Scientist: The target is an anti-sigma factor antagonist from Pseudomonadota, possibly just one domain of it. The binder is a nanobody, numbered sequentially along its chain.

Target: MDIQLRDANGATIVAVAGKLDALTAADYEKAMKALFADGKTRCVVDFSELTYISSAGLRVLLAAAKQNKAAGGRTVFAGVKGNVLSVIEMTGFTSILSLHDTVDAALGAM

Starting nanobody: EVQLVESGGGLVQAGGSLRLSCVASGIPFIRDLMAWYRQPPGNERDWVATILTRTTYYADSVKGRFTVSRDNAKNTLYLQMNSLEPEDTATYYCWDHDSRIWGQGTLVTVSS

Computed backbone of the complex, before any changes:
Amino acid sequence: MDIQLRDANGATIVAVAGKLDALTAADYEKAMKALFADGKTRCVVDFSELTYISSAGLRVLLAAAKQNKAAGGRTVFAGVKGNVLSVIEMTGFTSILSLHDTVDAALGAM
Amino acid sequence: EVQLVESGGGLVQAGGSLRLSCVASGIPFIRDLMAWYRQPPGNERDWVATILTRTTYYADSVKGRFTVSRDNAKNTLYLQMNSLEPEDTATYYCWDHDSRIWGQGTLVTVSS
Repeated sequence: MDIQLRDANGATIVAVAGKLDALTAADYEKAMKALFADGKTRCVVDFSELTYISSAGLRVLLAAAKQNKAAGGRTVFAGVKGNVLSVIEMTGFTSILSLHDTVDAALGAM
Repeated sequence: EVQLVESGGGLVQAGGSLRLSCVASGIPFIRDLMAWYRQPPGNERDWVATILTRTTYYADSVKGRFTVSRDNAKNTLYLQMNSLEPEDTATYYCWDHDSRIWGQGTLVTVSS
């Protein structure tokens, strides 16, 4: 799993590639917590290169989003597709997460 | 072969309670991500609730009335349904993320 960070329009784009699972969930959680500690609380999580998410991945994804919201920030998600989208739909989490087709659309919703 | 078997459905008066069970077989039961769905007669299957590890999530229509729990020793997921309404009438299904399978369903009928 690779995580790349960039700034855009006052937001931080977190591009995640590969798999978010039991082996990689801690890395995602650590990266997000570091952003929040650095005051970067307007986050677009770009899942366009994410090919798999497990229950462990979903747990840390939801926990980080909740932590950011509690601190007054906002986390939105872009490019969720394929099997990852199917899991989010099947769990009912489409009603909890702010999903957008593209990073540009997600930035517009900030 | 992996199977999920729902039970506990039946006829109940409005305002009543039922507890549904979903028993898993053919797999080691410790499933971090499972869900309850329901299909009202003649309608599409609707999401009811999800359990992810220890955290539970509910559709707005059932929040405060339904509770998900599990007993890992019995390989069983529960749905406690309180304050039932005629609109809760449906066939209820459990779903497991890892195996991507559904149970056969159990019918709940709530009479007014």

Where is the site?

Colleague: It spans helical target residues, including S55, L58, R59, V87, M90, T91 and F93, and loop residues such as S54 and G92. Every structure and binding outcome here is computed, with nothing measured.

Scientist: Each design is compared with its parent, the best so far. Binder R100, in CDR3, has no steady target contact. Does R100L strengthen or weaken the predicted complex?

Colleague: Neither, so the parent stays. Leucine finds no lasting partner either, although binder H97 now meets target S54.

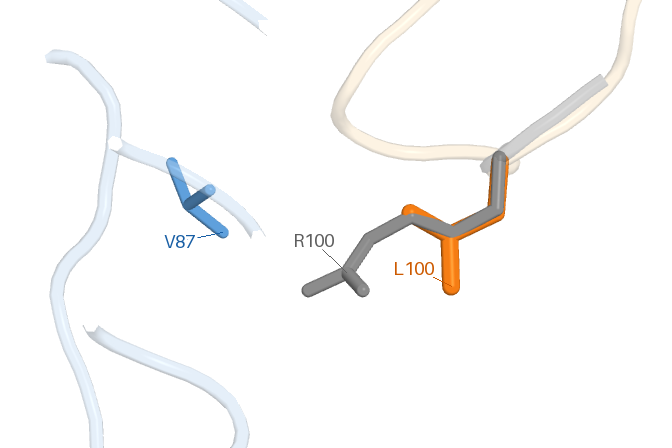
R100L near target V87, with the old side chain gray, the new one orange and target residues blue. Only one of the repeated predictions is pictured each time, with dashes for its possible hydrogen bonds; some don't hold up in repeat predictions, and the text doesn't count them.

Scientist: In CDR1, D32 grazes target S55 and A35 grazes target M90. With D32F and A35F, does the modelled hold change?

Colleague: Yes, it weakens greatly, and no reliable pose emerges. Two added rings may crowd the interface, but neither can be blamed individually.

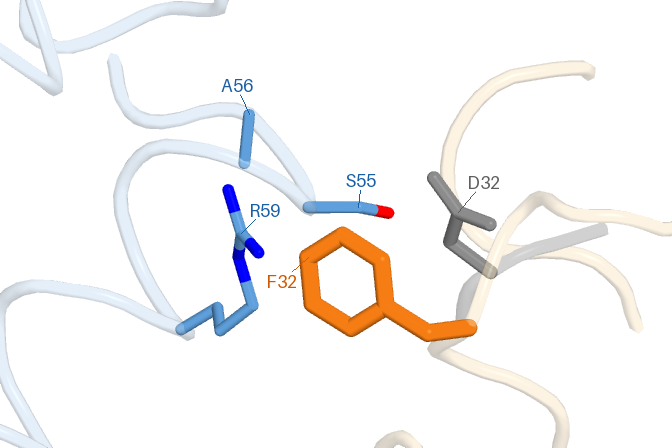
D32F beside target S55, A56 and R59.

Scientist: L33, also in CDR1, rests against target S55 and T91. Is L33G predicted to bind better, worse or the same?

Colleague: Worse, with an uncertain pose. In this parent, leucine probably supplies packing that glycine cannot.

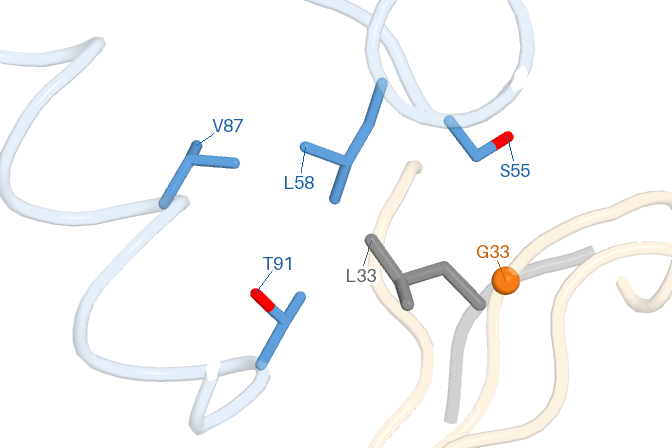
L33G beside target S55, L58, V87 and T91.

Scientist: A35 only brushes target M90. Does A35N push predicted affinity up or down?

Colleague: Far down, and the docking is unclear. A larger, polar side chain probably fits poorly beside that methionine.

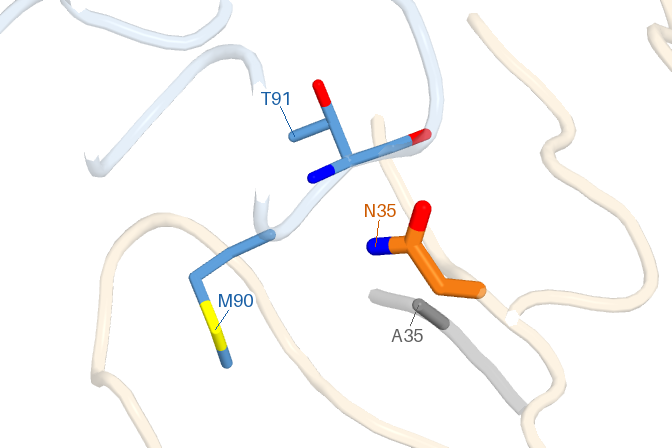
A35N beside target M90 and T91.

Scientist: L33E replaces the leucine touching target S55 and T91. Would skipping it mean missing a better binder?

Colleague: No, predicted binding falls sharply, with no dependable pose. Burying a charge near the target's hydrophobic residues is probably costly.

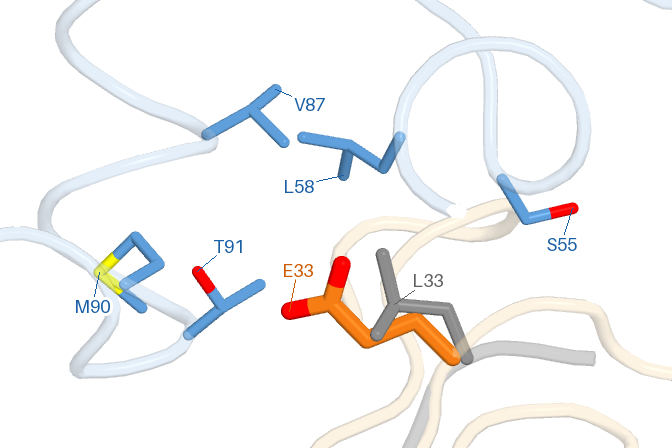
L33E laid onto the parent's pose, near target S55, L58 and T91.

Scientist: L33Q changes that same leucine, while W95Y changes a CDR3 tryptophan lying against target M90. Is the modelled complex stronger or weaker?

Colleague: Much weaker, and its geometry is unresolved. Both swaps reduce hydrophobic surface, though their effects cannot be separated.

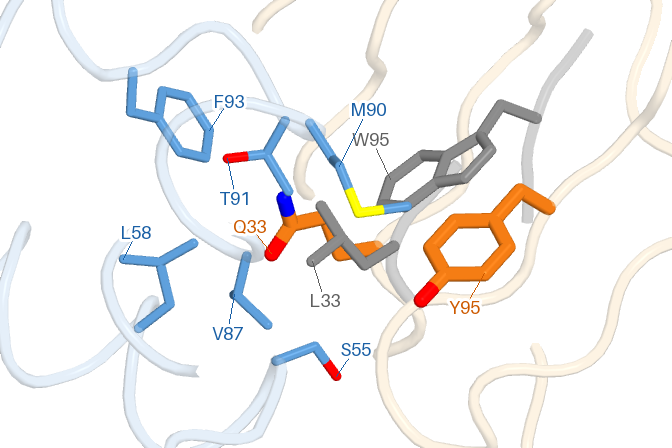
L33Q and W95Y near target S55, M90 and T91.

Scientist: D32 lightly touches target S55. With D32Y, is the binder expected to hold on differently?

Colleague: Yes, it loses hold, and its placement is doubtful. Aspartate may suit the positive charge of nearby target R59 better than a ring does.

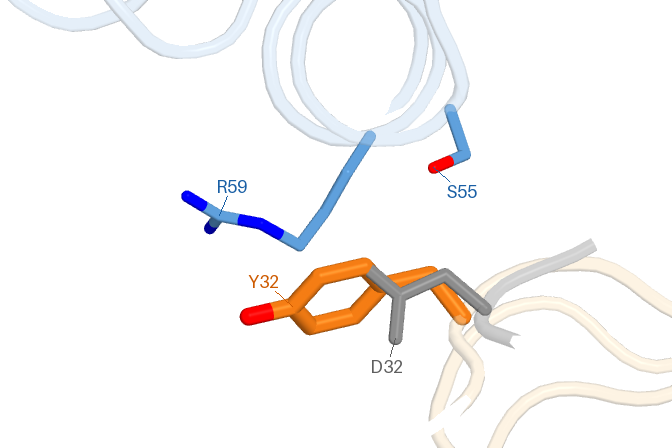
D32Y beside target S55 and R59.

Scientist: R100 still lacks a steady partner. How does R100V compare in predicted binding?

Colleague: About the same, so it isn't kept. Valine makes no steady contact, and binder L33 loses touch with target S55. Position 100 seems to contribute little in this parent.

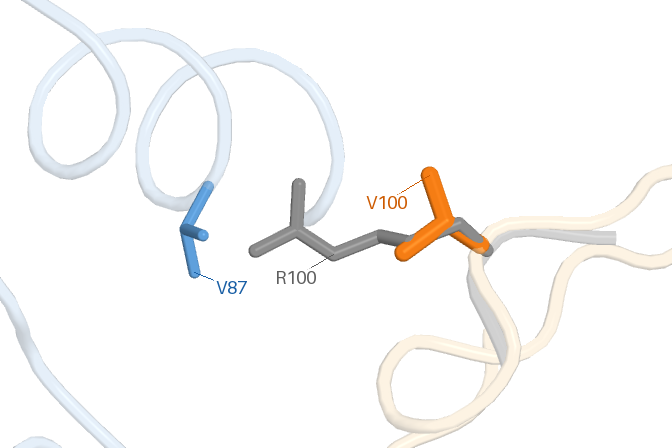
R100V near target V87.

Scientist: L33 meets target S55 and T91, and Y57 in CDR2 covers target F93 and I96. Do L33F and Y57K raise or lower computed affinity?

Colleague: They lower it greatly, leaving no trustworthy pose. Phenylalanine may be too bulky, or lysine a poor cover for that hydrophobic patch.

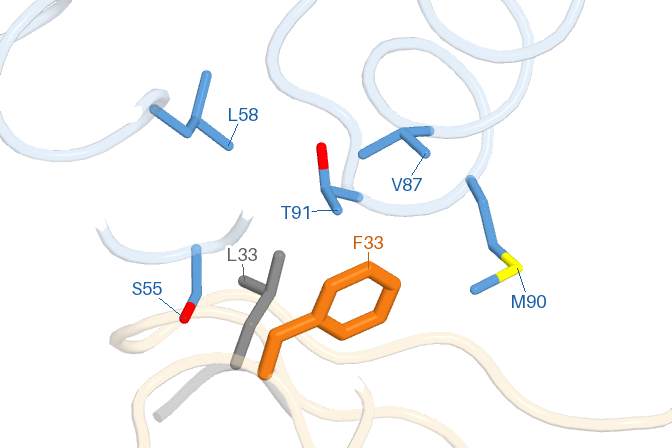
L33F near target S55, L58 and T91.

Scientist: L33V shortens the residue against target S55 and T91. L52I reshapes a CDR2 leucine touching target S55, L58, R59 and F93. Would omitting this design forfeit a gain?

Colleague: No, predicted binding declines and the pose is unsettled. Both residues stay hydrophobic, so branching next to the backbone may spoil the fit at either position.

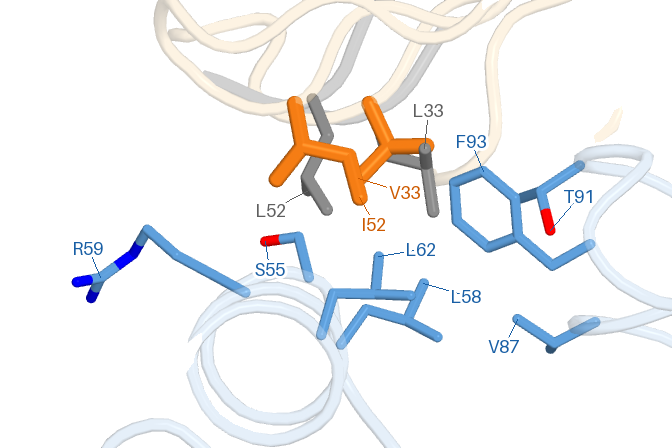
L33V and L52I near target L58, T91 and F93.

Scientist: Does A35W, at the alanine skimming target M90, strengthen or weaken the predicted complex?

Colleague: It weakens it severely, with no convincing arrangement. Since polar asparagine also fares badly, limited room is the likeliest explanation.

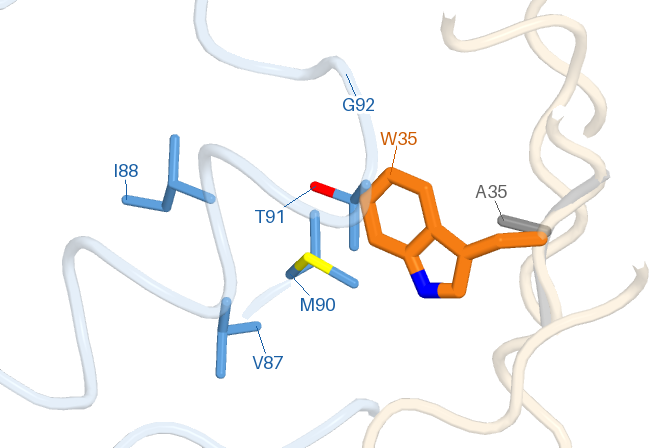
A35W laid onto the parent's pose, near target V87, M90 and T91.

Scientist: A35M changes that alanine too, and L52H replaces the leucine against target S55, L58, R59 and F93. Does the modelled grip change?

Colleague: Yes, it is far weaker, and no clear pose forms. Crowding at 35 or polarity at 52 could each be responsible.

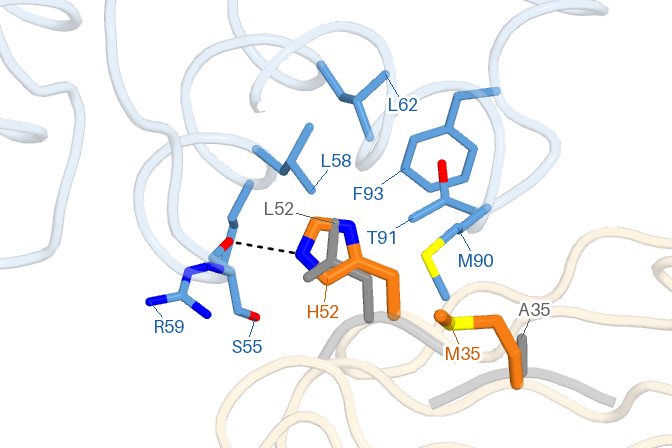
A35M and L52H near target L58, M90 and F93.

Scientist: L52Q alters the same leucine, and T53N alters its neighbor, which just reaches target R59. Better, worse or the same in prediction?

Colleague: Far worse, without a credible pose. An amide probably suits target L58 and F93 poorly, though T53N may contribute.

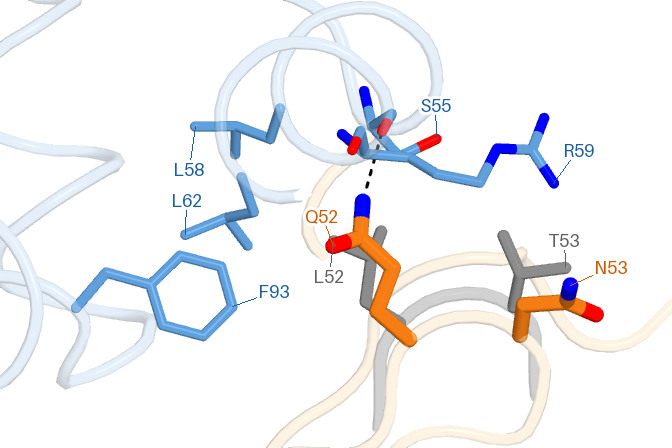
L52Q and T53N near target L58, R59 and F93.

Scientist: H97 in CDR3 leans on target V87. Does H97L move predicted affinity up or down?

Colleague: Up, making this the new parent. L97 touches target S55 as well as V87. Binder D32 gains a salt bridge to target R59, T53 settles against that arginine, and L33 reaches target F93, although L52 loses target S55. Leucine probably suits the hydrophobic valine better and helps seat the other loops.

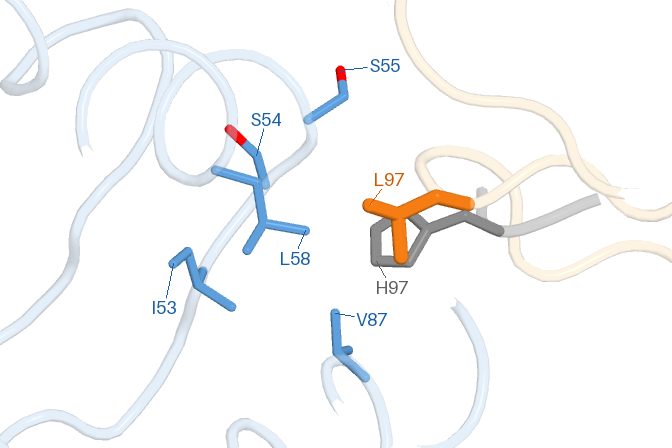
H97L beside target S54, S55 and V87.

Scientist: L52 now touches target R59 and F93, and L97 touches target S55 and V87. Would passing over L52V with L97T cost us a better binder?

Colleague: No, predicted binding drops. V52 keeps both partners, but T97 loses target V87. Binder L33 trades target F93 for L58, T53 loses target R59, and W95 loses target T91. Shorter side chains probably loosen the fit, though neither swap is isolated.

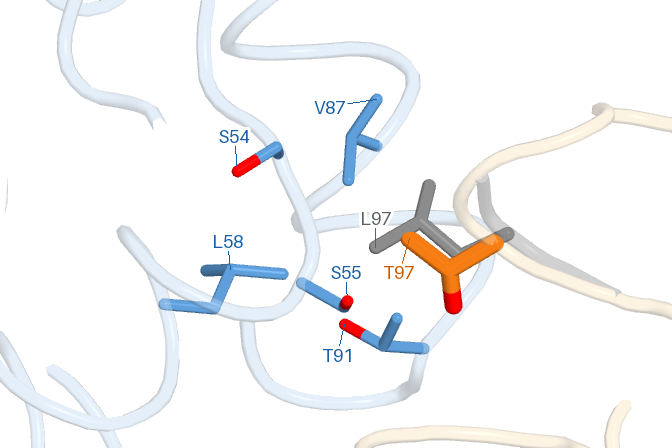
L97T beside target S55, V87 and T91.

Scientist: L33 now lies against target T91 and F93, and T53 against target R59. Do L33G and T53G strengthen or weaken the modelled complex?

Colleague: They strengthen it, and both carry forward. G33 only grazes target S55, and G53 only grazes target R59. However, binder T50, L52 and L97 gain packing against target T91, S55 and S54, respectively. The freed space may let them settle closer. L33G alone hurt earlier, so its effect seems to depend on L97, G53 or both.

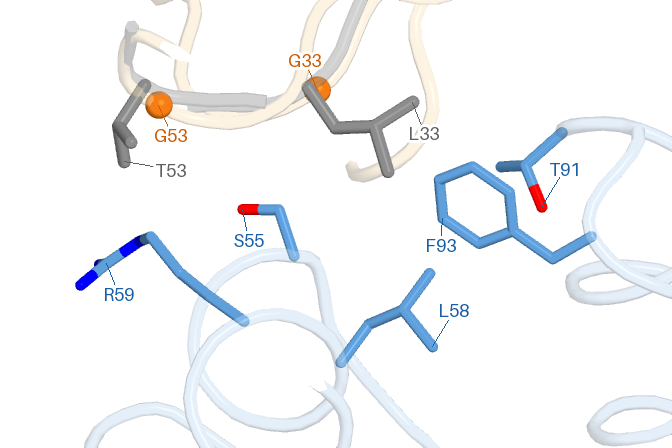
L33G and T53G near target S55, R59, T91 and F93.

Scientist: L52 again meets target S55, L58, R59 and F93. Does L52F alter the predicted hold?

Colleague: Yes, it weakens sharply, so leucine stays. The ring keeps those partners and adds target L62, but binder Y57 loses target I96. Extra bulk may wedge CDR2 out of position.

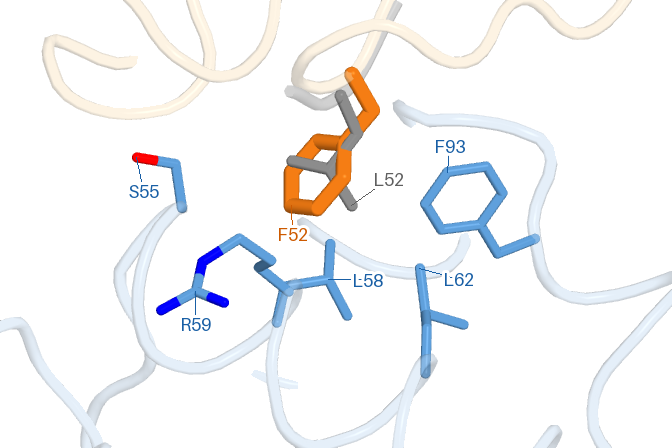
L52F beside target L58, R59, L62 and F93.

Scientist: Binder F29 in CDR1 and T55 in CDR2 have no steady target contacts. Are F29G and T55S together predicted to be better, worse or the same?

Colleague: Better, and both are kept. Neither new residue makes a steady contact, so the contacts don't explain the gain. A change in loop shape is possible.

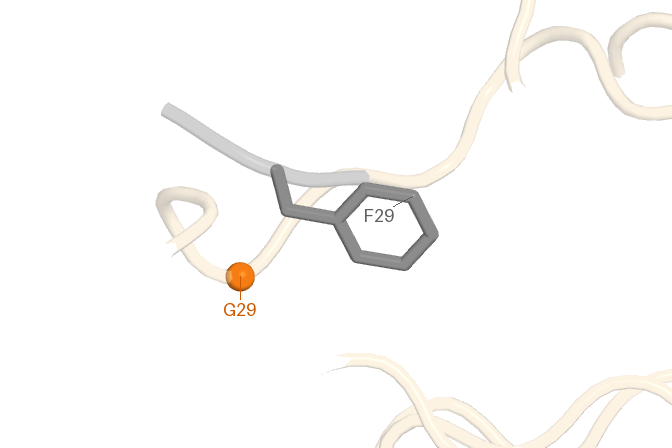
F29G with the parent laid onto the new pose, and no target residue close enough to draw.

Scientist: Which design is best overall?

Colleague: The one carrying F29G, L33G, T53G, T55S and H97L. It has a confidently modelled interface and is predicted to bind far better than the start.

Final nanobody: EVQLVESGGGLVQAGGSLRLSCVASGIPGIRDGMAWYRQPPGNERDWVATILGRSTYYADSVKGRFTVSRDNAKNTLYLQMNSLEPEDTATYYCWDLDSRIWGQGTLVTVSS

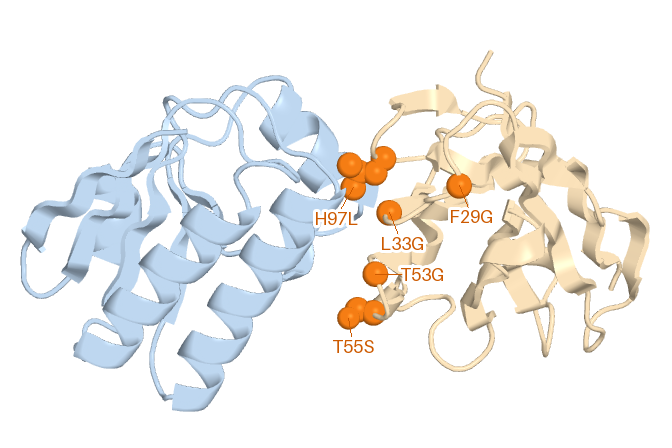
The final complex, with the target pale blue, the binder pale orange and changed side chains as orange spheres.

Scientist: So what does this target want?

Colleague: The predictions favor hydrophobic cover with polar anchors. Binder L52 fits against target L58 and F93, L97 against V87, and Y57 against F93 and I96. Binder Y37, W95 and W102 surround target M90, while Y37, W47 and T50 hydrogen-bond to the target backbone at M90 and T91.

Binder D32 pairs with target R59, and both D32 and D98 hydrogen-bond to target S55. Binder R100, initially dispensable, now hydrogen-bonds to target N83 and the backbone of target I53.

The predictions also favor a small residue at binder position 35, and glycines together at 33 and 53 once L97 is present. They argue against rings at 32, a negative charge at 33, and extra bulk at 35 or 52.